A binder at this site must cover exposed hydrophobic side chains while accommodating the acidic residues beside them, which are costly to bury without polar partners. The site spans helices and a strand of a type II toxin-antitoxin system RelE/ParE family toxin from Brevundimonas sp.

Target sequence: MRRIEWSERAADQLEAAMDWYGERNPDYADVLTDRILETLTALATRPIGRPGERDGTFEKRVLRTPYLLIFALDEDELKVLRLFHLSQDRSEWTQGMDEPQA

Starting nanobody: QVQLQESGGGLVQAGGSLRLSCAASGTTDYILTMGWYRQAPGKEREFVATIFVSSKTDYADSVKGRFTISRDNAKNTVYLQMNSLKPEDTAVYYCAVGSSHRTRDADKYQYWGQGTQVTVSS

Co-folded model of the target and the binder:
Amino acid sequence: MRRIEWSERAADQLEAAMDWYGERNPDYADVLTDRILETLTALATRPIGRPGERDGTFEKRVLRTPYLLIFALDEDELKVLRLFHLSQDRSEWTQGMDEPQA
Amino acid sequence: QVQLQESGGGLVQAGGSLRLSCAASGTTDYILTMGWYRQAPGKEREFVATIFVSSKTDYADSVKGRFTISRDNAKNTVYLQMNSLKPEDTAVYYCAVGSSHRTRDADKYQYWGQGTQVTVSS
């Protein structure tokens, strides 16, 4: 089972999502967090995801949420690179203008 | 399934500094929020500081400007740097972790350490 590491950008995206739901539906903020963590724990054990739009990355939808995880793998680690809401403009990421490790 | 090990407590003179550490082990993948609470003799446990995986923080008013919480996500370790210590900071300090958003609500922290004594002499 790989260790889960959060990039700075992905942690900021998680916080932004939790802040948004915390203002509007605090109980769902907890549900969202649980679903994200369940998905990541499953990926850390058995990394089943689609190849991402950038080389060396993968993606996985968080079921029953509007969120997409972008991650990278090495021997011992699953690094969460981004957490996107499915309605977000991802063009900077797709075109390689975002730094993957931040 | 998460075990917490606090360290760094002790006896210090007023105006001094201590650094507390708390290392989490076990099934740490669910840890998003880490925090510190304290309990003085005859008083209720009170919130000290909390930090989210994003490094965003919150502090009790009584410790703002004197205490700094930080974390090392790779080591699953949370720290509390305590400066300008006062006798009223004397307490058992508890580490706590959970999977919620950053919060002062003790009920949202699922796992707790055994505590470490901090004693500030006048």

All structures and effects here come from computation, not from experiment. Numbering is sequential along each chain, and residues belong to the binder unless marked as the target's. Each design modifies the reference, the best design so far, which is initially the starting nanobody.

## Design 1

Would F52->L/S54->F/R102->K make the binder better? Probably not; it looks far worse. In the reference, F52 lies against target L14, E15 and M18, while S54 hydrogen-bonds to that glutamate and R102 forms a salt bridge with it. The variant cannot be placed reliably, and no single replacement can be blamed.

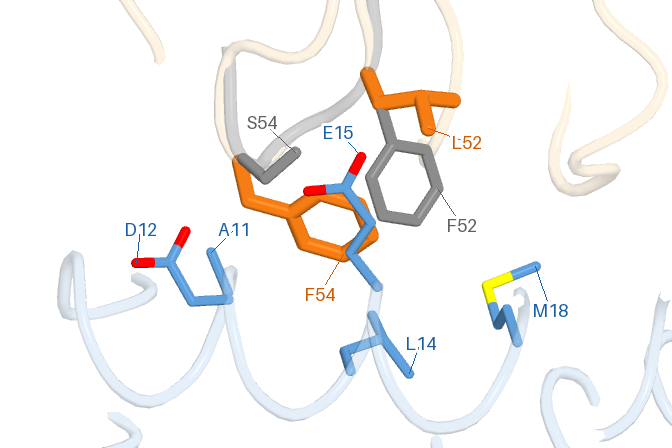
S54->F and F52->L laid onto the reference pose, with old side chains gray, new ones orange and target A11, L14, E15 and M18 blue. Only one of the repeated predictions is pictured each time, with dashes for its possible hydrogen bonds; some don't hold up in repeat predictions, and the text doesn't count them.

## Design 2

Does predicted binding get worse or better with F52->I alone? Much worse, most likely. Again no dependable pose emerges. Isoleucine is hydrophobic too, so this CDR2 position may need the ring's broad, flat surface.

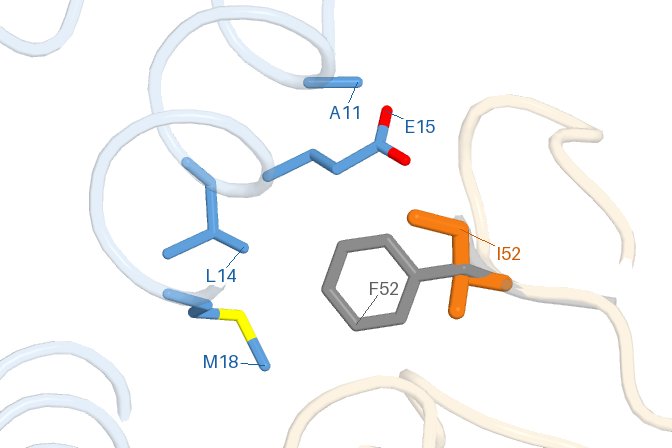
F52->I beside target L14, E15 and M18.

## Design 3

Is it true that L32->V/S99->A would leave binding unaffected? No, predicted binding drops sharply. L32 in CDR1 touches target L14 and L37, but the shorter valine reaches only the latter. Position 99 in CDR3 loses its faint contacts, and either replacement could contribute.

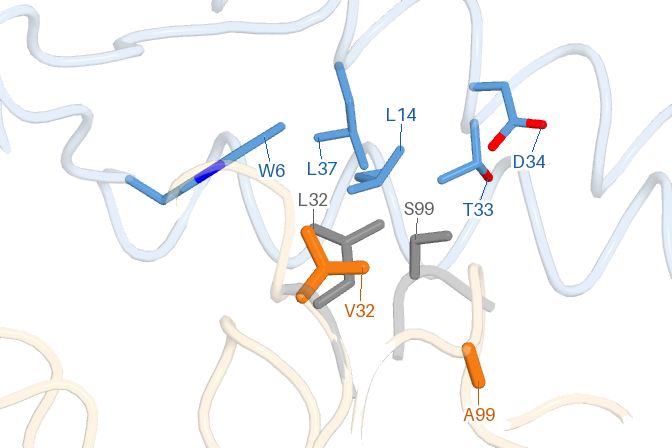
L32->V/S99->A near target L14, T33 and L37.

## Design 4

Would L32->I be worth keeping? No, modelled binding declines. Isoleucine still meets target L14 and L37 and even adds target W6, so the contacts do not explain the loss.

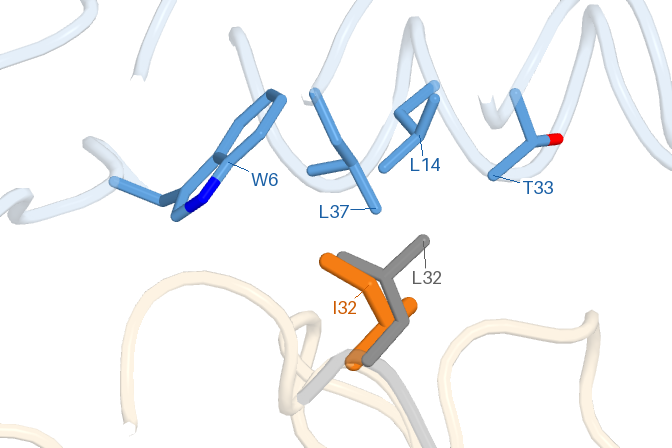
L32->I among target W6, L14 and L37.

## Design 5

Would D29->P/Y30->S improve the binder? Probably not; it looks worse. D29 rests on target I4 and Y30 on target L37, and neither contact survives replacement. The binder shifts, taking L32 off target L14 and L37, which suggests that CDR1 helps set the pose.

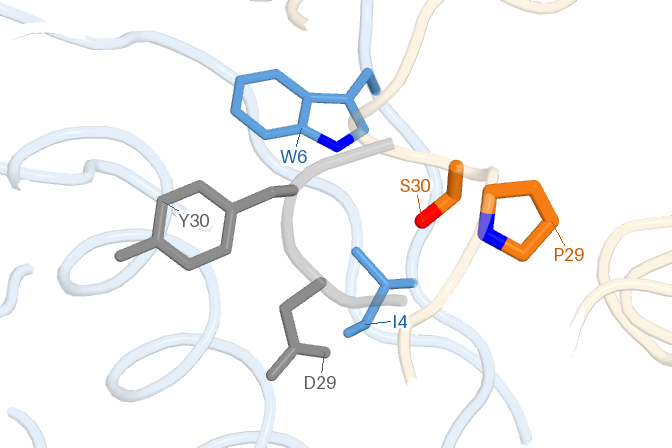
D29->P/Y30->S near target I4 and W6, with the old binder laid onto the new pose.

## Design 6

Is binding expected to get worse or better with L32->Y? Far worse, most likely. Tyrosine gains a hydrogen bond to target E15 but leaves target L37. In the shifted pose, F52 loses target L14 and M18, and S54 its hydrogen bond. The ring is probably too bulky here.

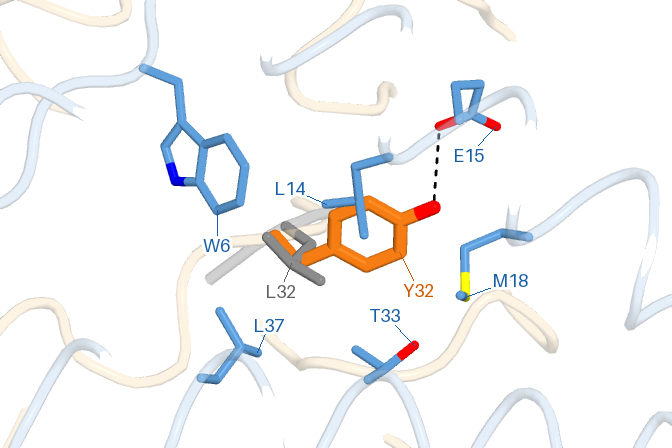
L32->Y with target L14, E15, T33 and L37.

## Design 7

Would S99->Y leave binding unaffected? No, computed binding falls steeply. Serine only grazes target T33, D34 and L37, whereas tyrosine settles against that leucine. Meanwhile D29 loses target I4, so the added bulk may disturb the fit nearby.

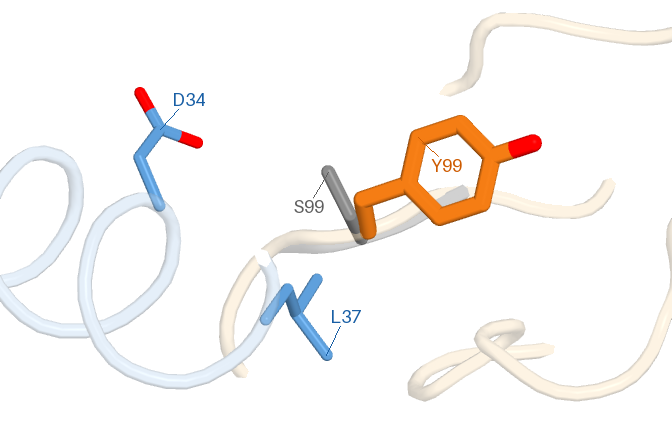
S99->Y beside target D34 and L37.

## Design 8

If L32->A were adopted, would it be worth keeping? No, predicted binding declines. Alanine loses target L14 and scarcely reaches target L37, and the binder shifts. With smaller, larger and differently branched residues all faring worse, leucine's particular shape seems to matter.

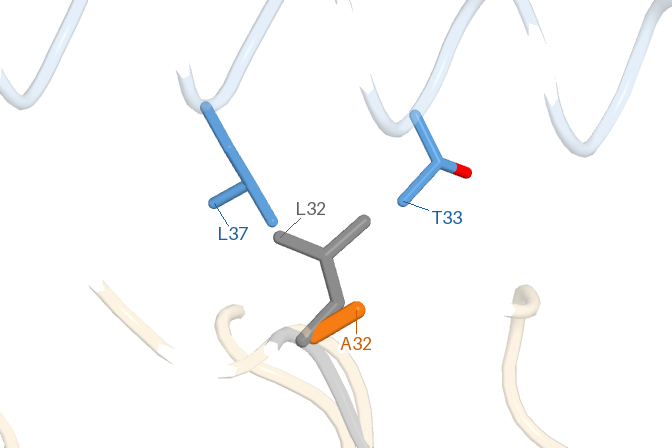
L32->A near target T33 and L37, with the old binder laid onto the new pose.

## Design 9

Would R102->P make the binder better? Probably, yes, and by a large margin. This CDR3 position trades a salt bridge with target E15 for packing against target M18. Elsewhere some contacts go, including the K56 bridge to target E15, but hydrogen bonds appear from D29 to the target I4 backbone and from the S99 backbone to target T33.

Proline plausibly suits the nonpolar methionine while restraining the loop. This design becomes the reference.

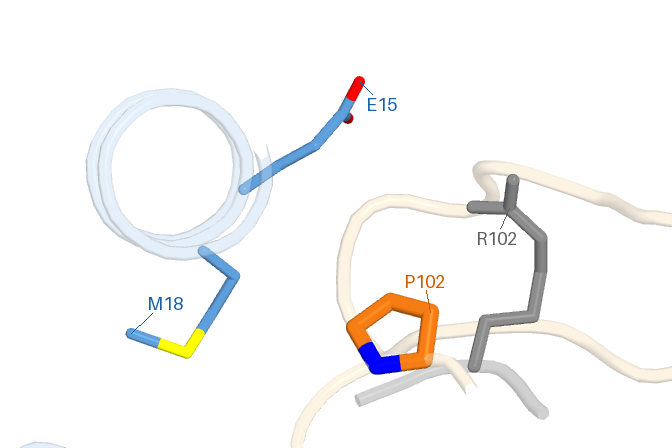
R102->P beside target E15 and M18.

## Design 10

Does modelled binding get worse or better with T57->A/H101->Y? Worse, most likely. H101 touches target M18, P26 and A29 and hydrogen-bonds to target D30. Tyrosine bonds to target D19 instead, and both F52 and P102 lose target M18. Position 57 makes no lasting contact either way, though an indirect effect remains possible.

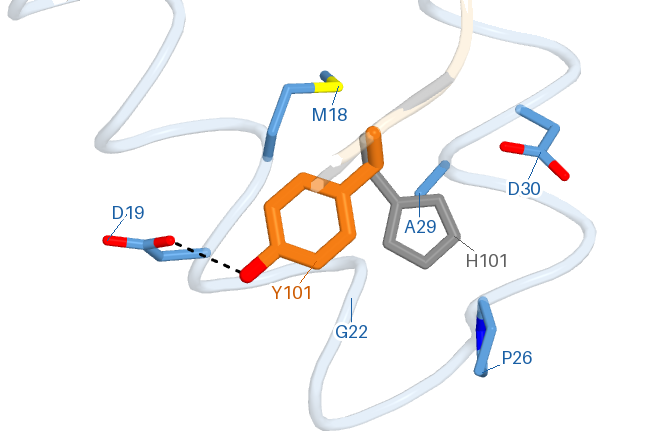
H101->Y among target M18, D19, P26 and D30.

## Design 11

Is it true that S99->A would leave binding unchanged? No, it is expected to drop. The backbone hydrogen bond to target T33 persists, but the one from the H101 backbone to target D30 goes. The serine hydroxyl may help shape CDR3.

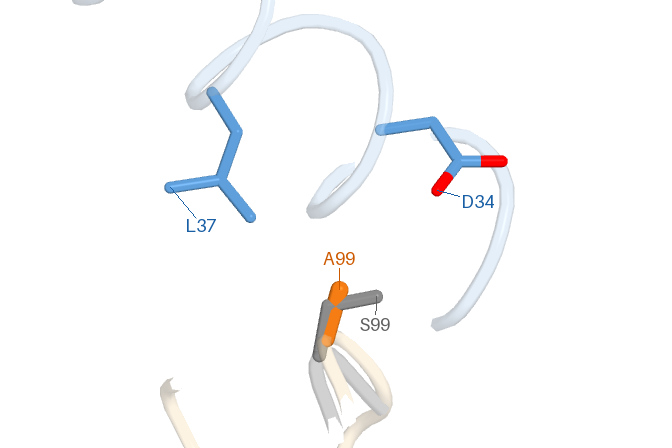
S99->A near target D34 and L37.

## Design 12

Would K56->I be worth adopting? No, predicted binding declines greatly. K56 in CDR2 lies along target E15 and forms a salt bridge with target D19. The variant has no trustworthy pose, perhaps because isoleucine offers this acidic patch no countercharge.

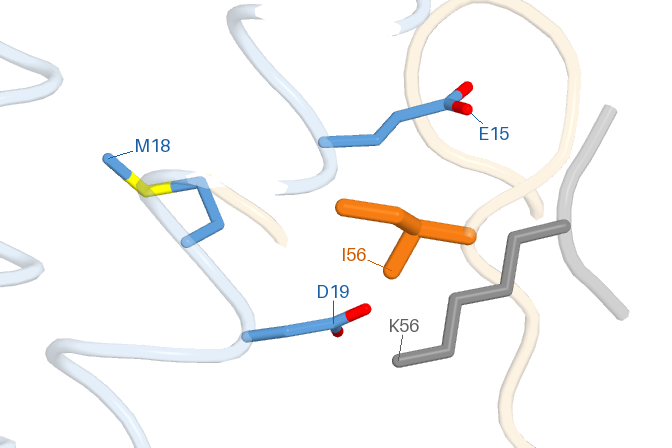
K56->I beside target E15, M18 and D19.

## Design 13

Would Y30->G/V53->I make the binder better? Probably, yes. Glycine gives up the packing and hydrogen bond that Y30 now makes with target T41. Isoleucine keeps valine's contact with target W6 and may cover the ring more fully, but the two effects cannot be separated. Both replacements enter the reference.

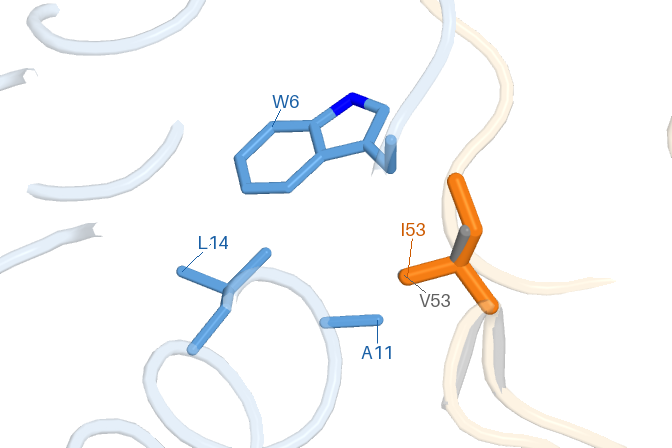
V53->I with target W6, A11 and L14.

## Design 14

Does computed binding get worse or better with S100->R? Most likely neither. Serine merely brushes target D30 and T33, while arginine leans on that aspartate and forms a salt bridge with target D34. Losses may offset this: the S99 and H101 backbone hydrogen bonds disappear, and P102 leaves target M18. The reference stays.

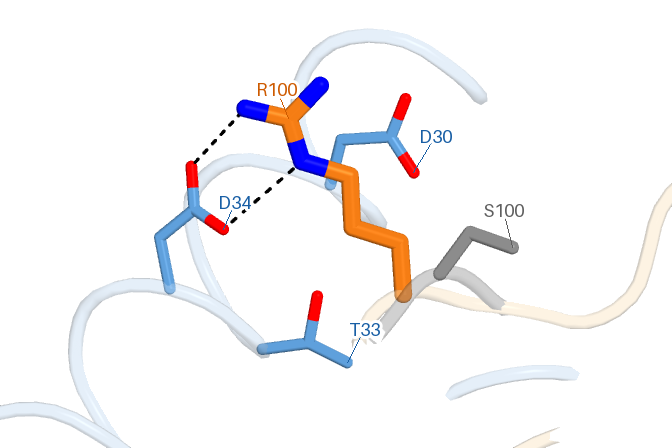
S100->R near target D30, T33 and D34.

## Design 15

Would D29->W/S99->G leave binding unaffected? No, predicted binding drops. Tryptophan still touches target I4 but lacks aspartate's hydrogen bond to its backbone. Position 99 loses its backbone bond to target T33, and H101 its backbone bond to target D30, possibly because glycine loosens the loop. Either replacement could be responsible.

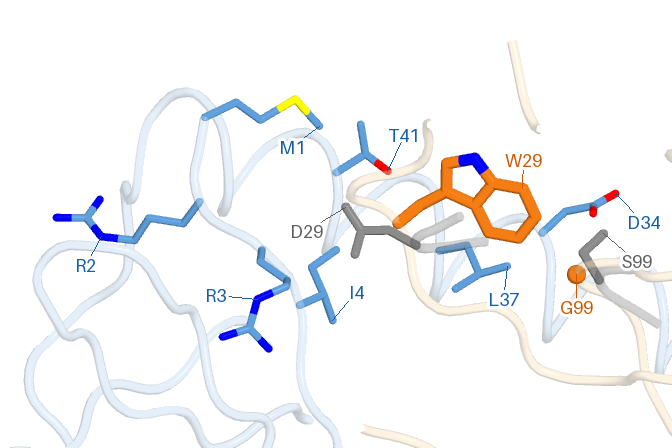
D29->W/S99->G with target I4, D34 and L37.

## Design 16

If F52->T were adopted, would it be worth keeping? No, modelled binding declines sharply. Threonine hydrogen-bonds to target E15 but no longer covers target L14 and M18. A new polar contact apparently cannot make up for the ring's packing.

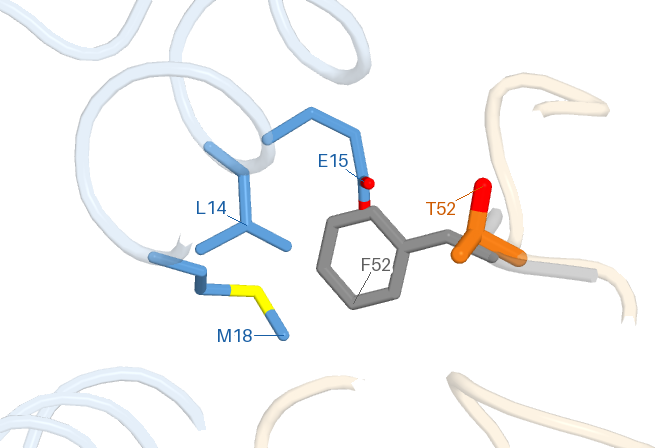
F52->T beside target L14, E15 and M18.

## Design 17

Would S54->A/S100->P/P102->S improve the binder? Probably not; it looks far worse. S54 nestles against target A11 and E15 and hydrogen-bonds to the latter, whereas alanine offers only a backbone bond. Position 100 stays marginal, and position 102 loses target M18. Reduced packing may explain the result, though each replacement's share is unknown.

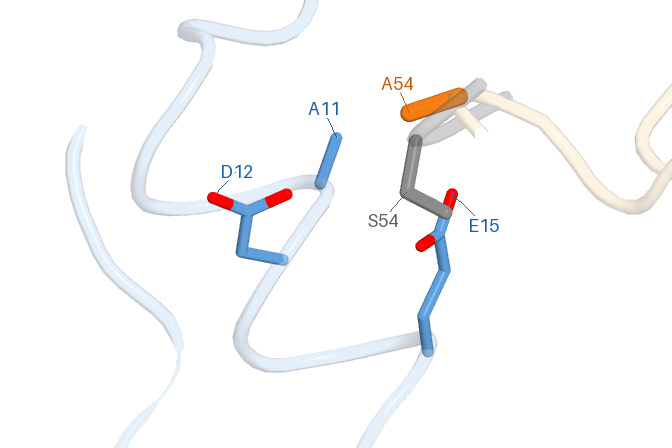
S54->A near target A11, D12 and E15.

## Design 18

Does predicted binding get worse or better with S100->R/H101->G/D107->G? Better, most likely. Where serine hardly engages, R100 forms salt bridges with target D30 and D34 and hydrogen-bonds to target T33 and the target D30 backbone. G101 surrenders histidine's packing and hydrogen bonds, F52 loses target M18, and position 107 has no stable contact before or after.

Since arginine alone makes little difference, one or both glycines may help, perhaps by freeing the loop or removing a negative charge. All three replacements are kept.

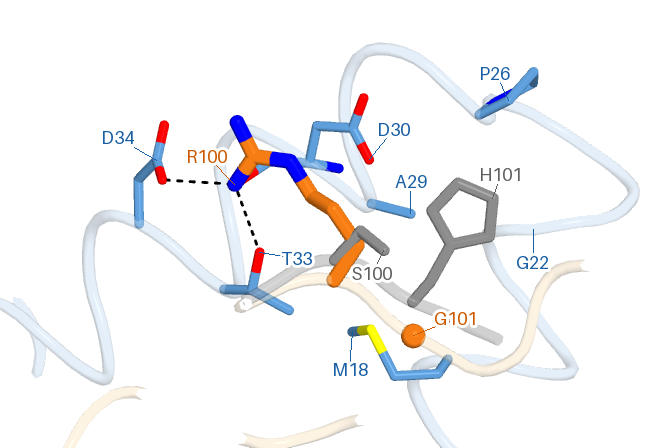
S100->R and H101->G with target M18, D30, T33 and D34.

## What this target wants

The best design overall carries Y30->G/V53->I/S100->R/H101->G/R102->P/D107->G. It is predicted to be far better than the start, with a confidently modelled interface.

Final sequence: QVQLQESGGGLVQAGGSLRLSCAASGTTDGILTMGWYRQAPGKEREFVATIFISSKTDYADSVKGRFTISRDNAKNTVYLQMNSLKPEDTAVYYCAVGSRGPTRDAGKYQYWGQGTQVTVSS

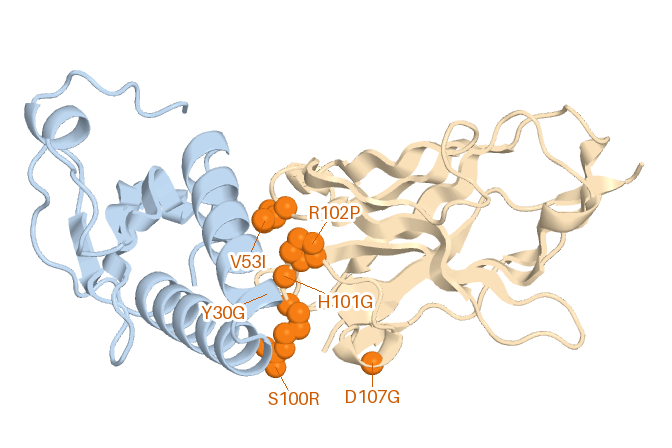
The final complex, with the target pale blue, the binder pale orange and side chains that differ from the start as orange spheres.

The predictions favor a closely fitted hydrophobic center: leucine at 32 against target W6, L14 and L37, phenylalanine at 52 over target L14 and E15, and an aliphatic residue at 53 on target W6.

Around it they favor positive charges facing the acids, with K56 at target D19, K108 at target D30, and R100 between target D30 and D34, although that arginine pays off only in the design with G101 and G107. Small polar residues supply hydrogen bonds: D29 to the target I4 backbone, S54 to target E15, and S99, through its backbone, to target T33. Proline at 102 is the only replacement that improves the prediction by itself.

They disfavor reshaping L32, removing the F52 ring, making K56 hydrophobic, or exchanging S99 for something smaller or much bulkier. A new contact is best judged together with the contacts it displaces.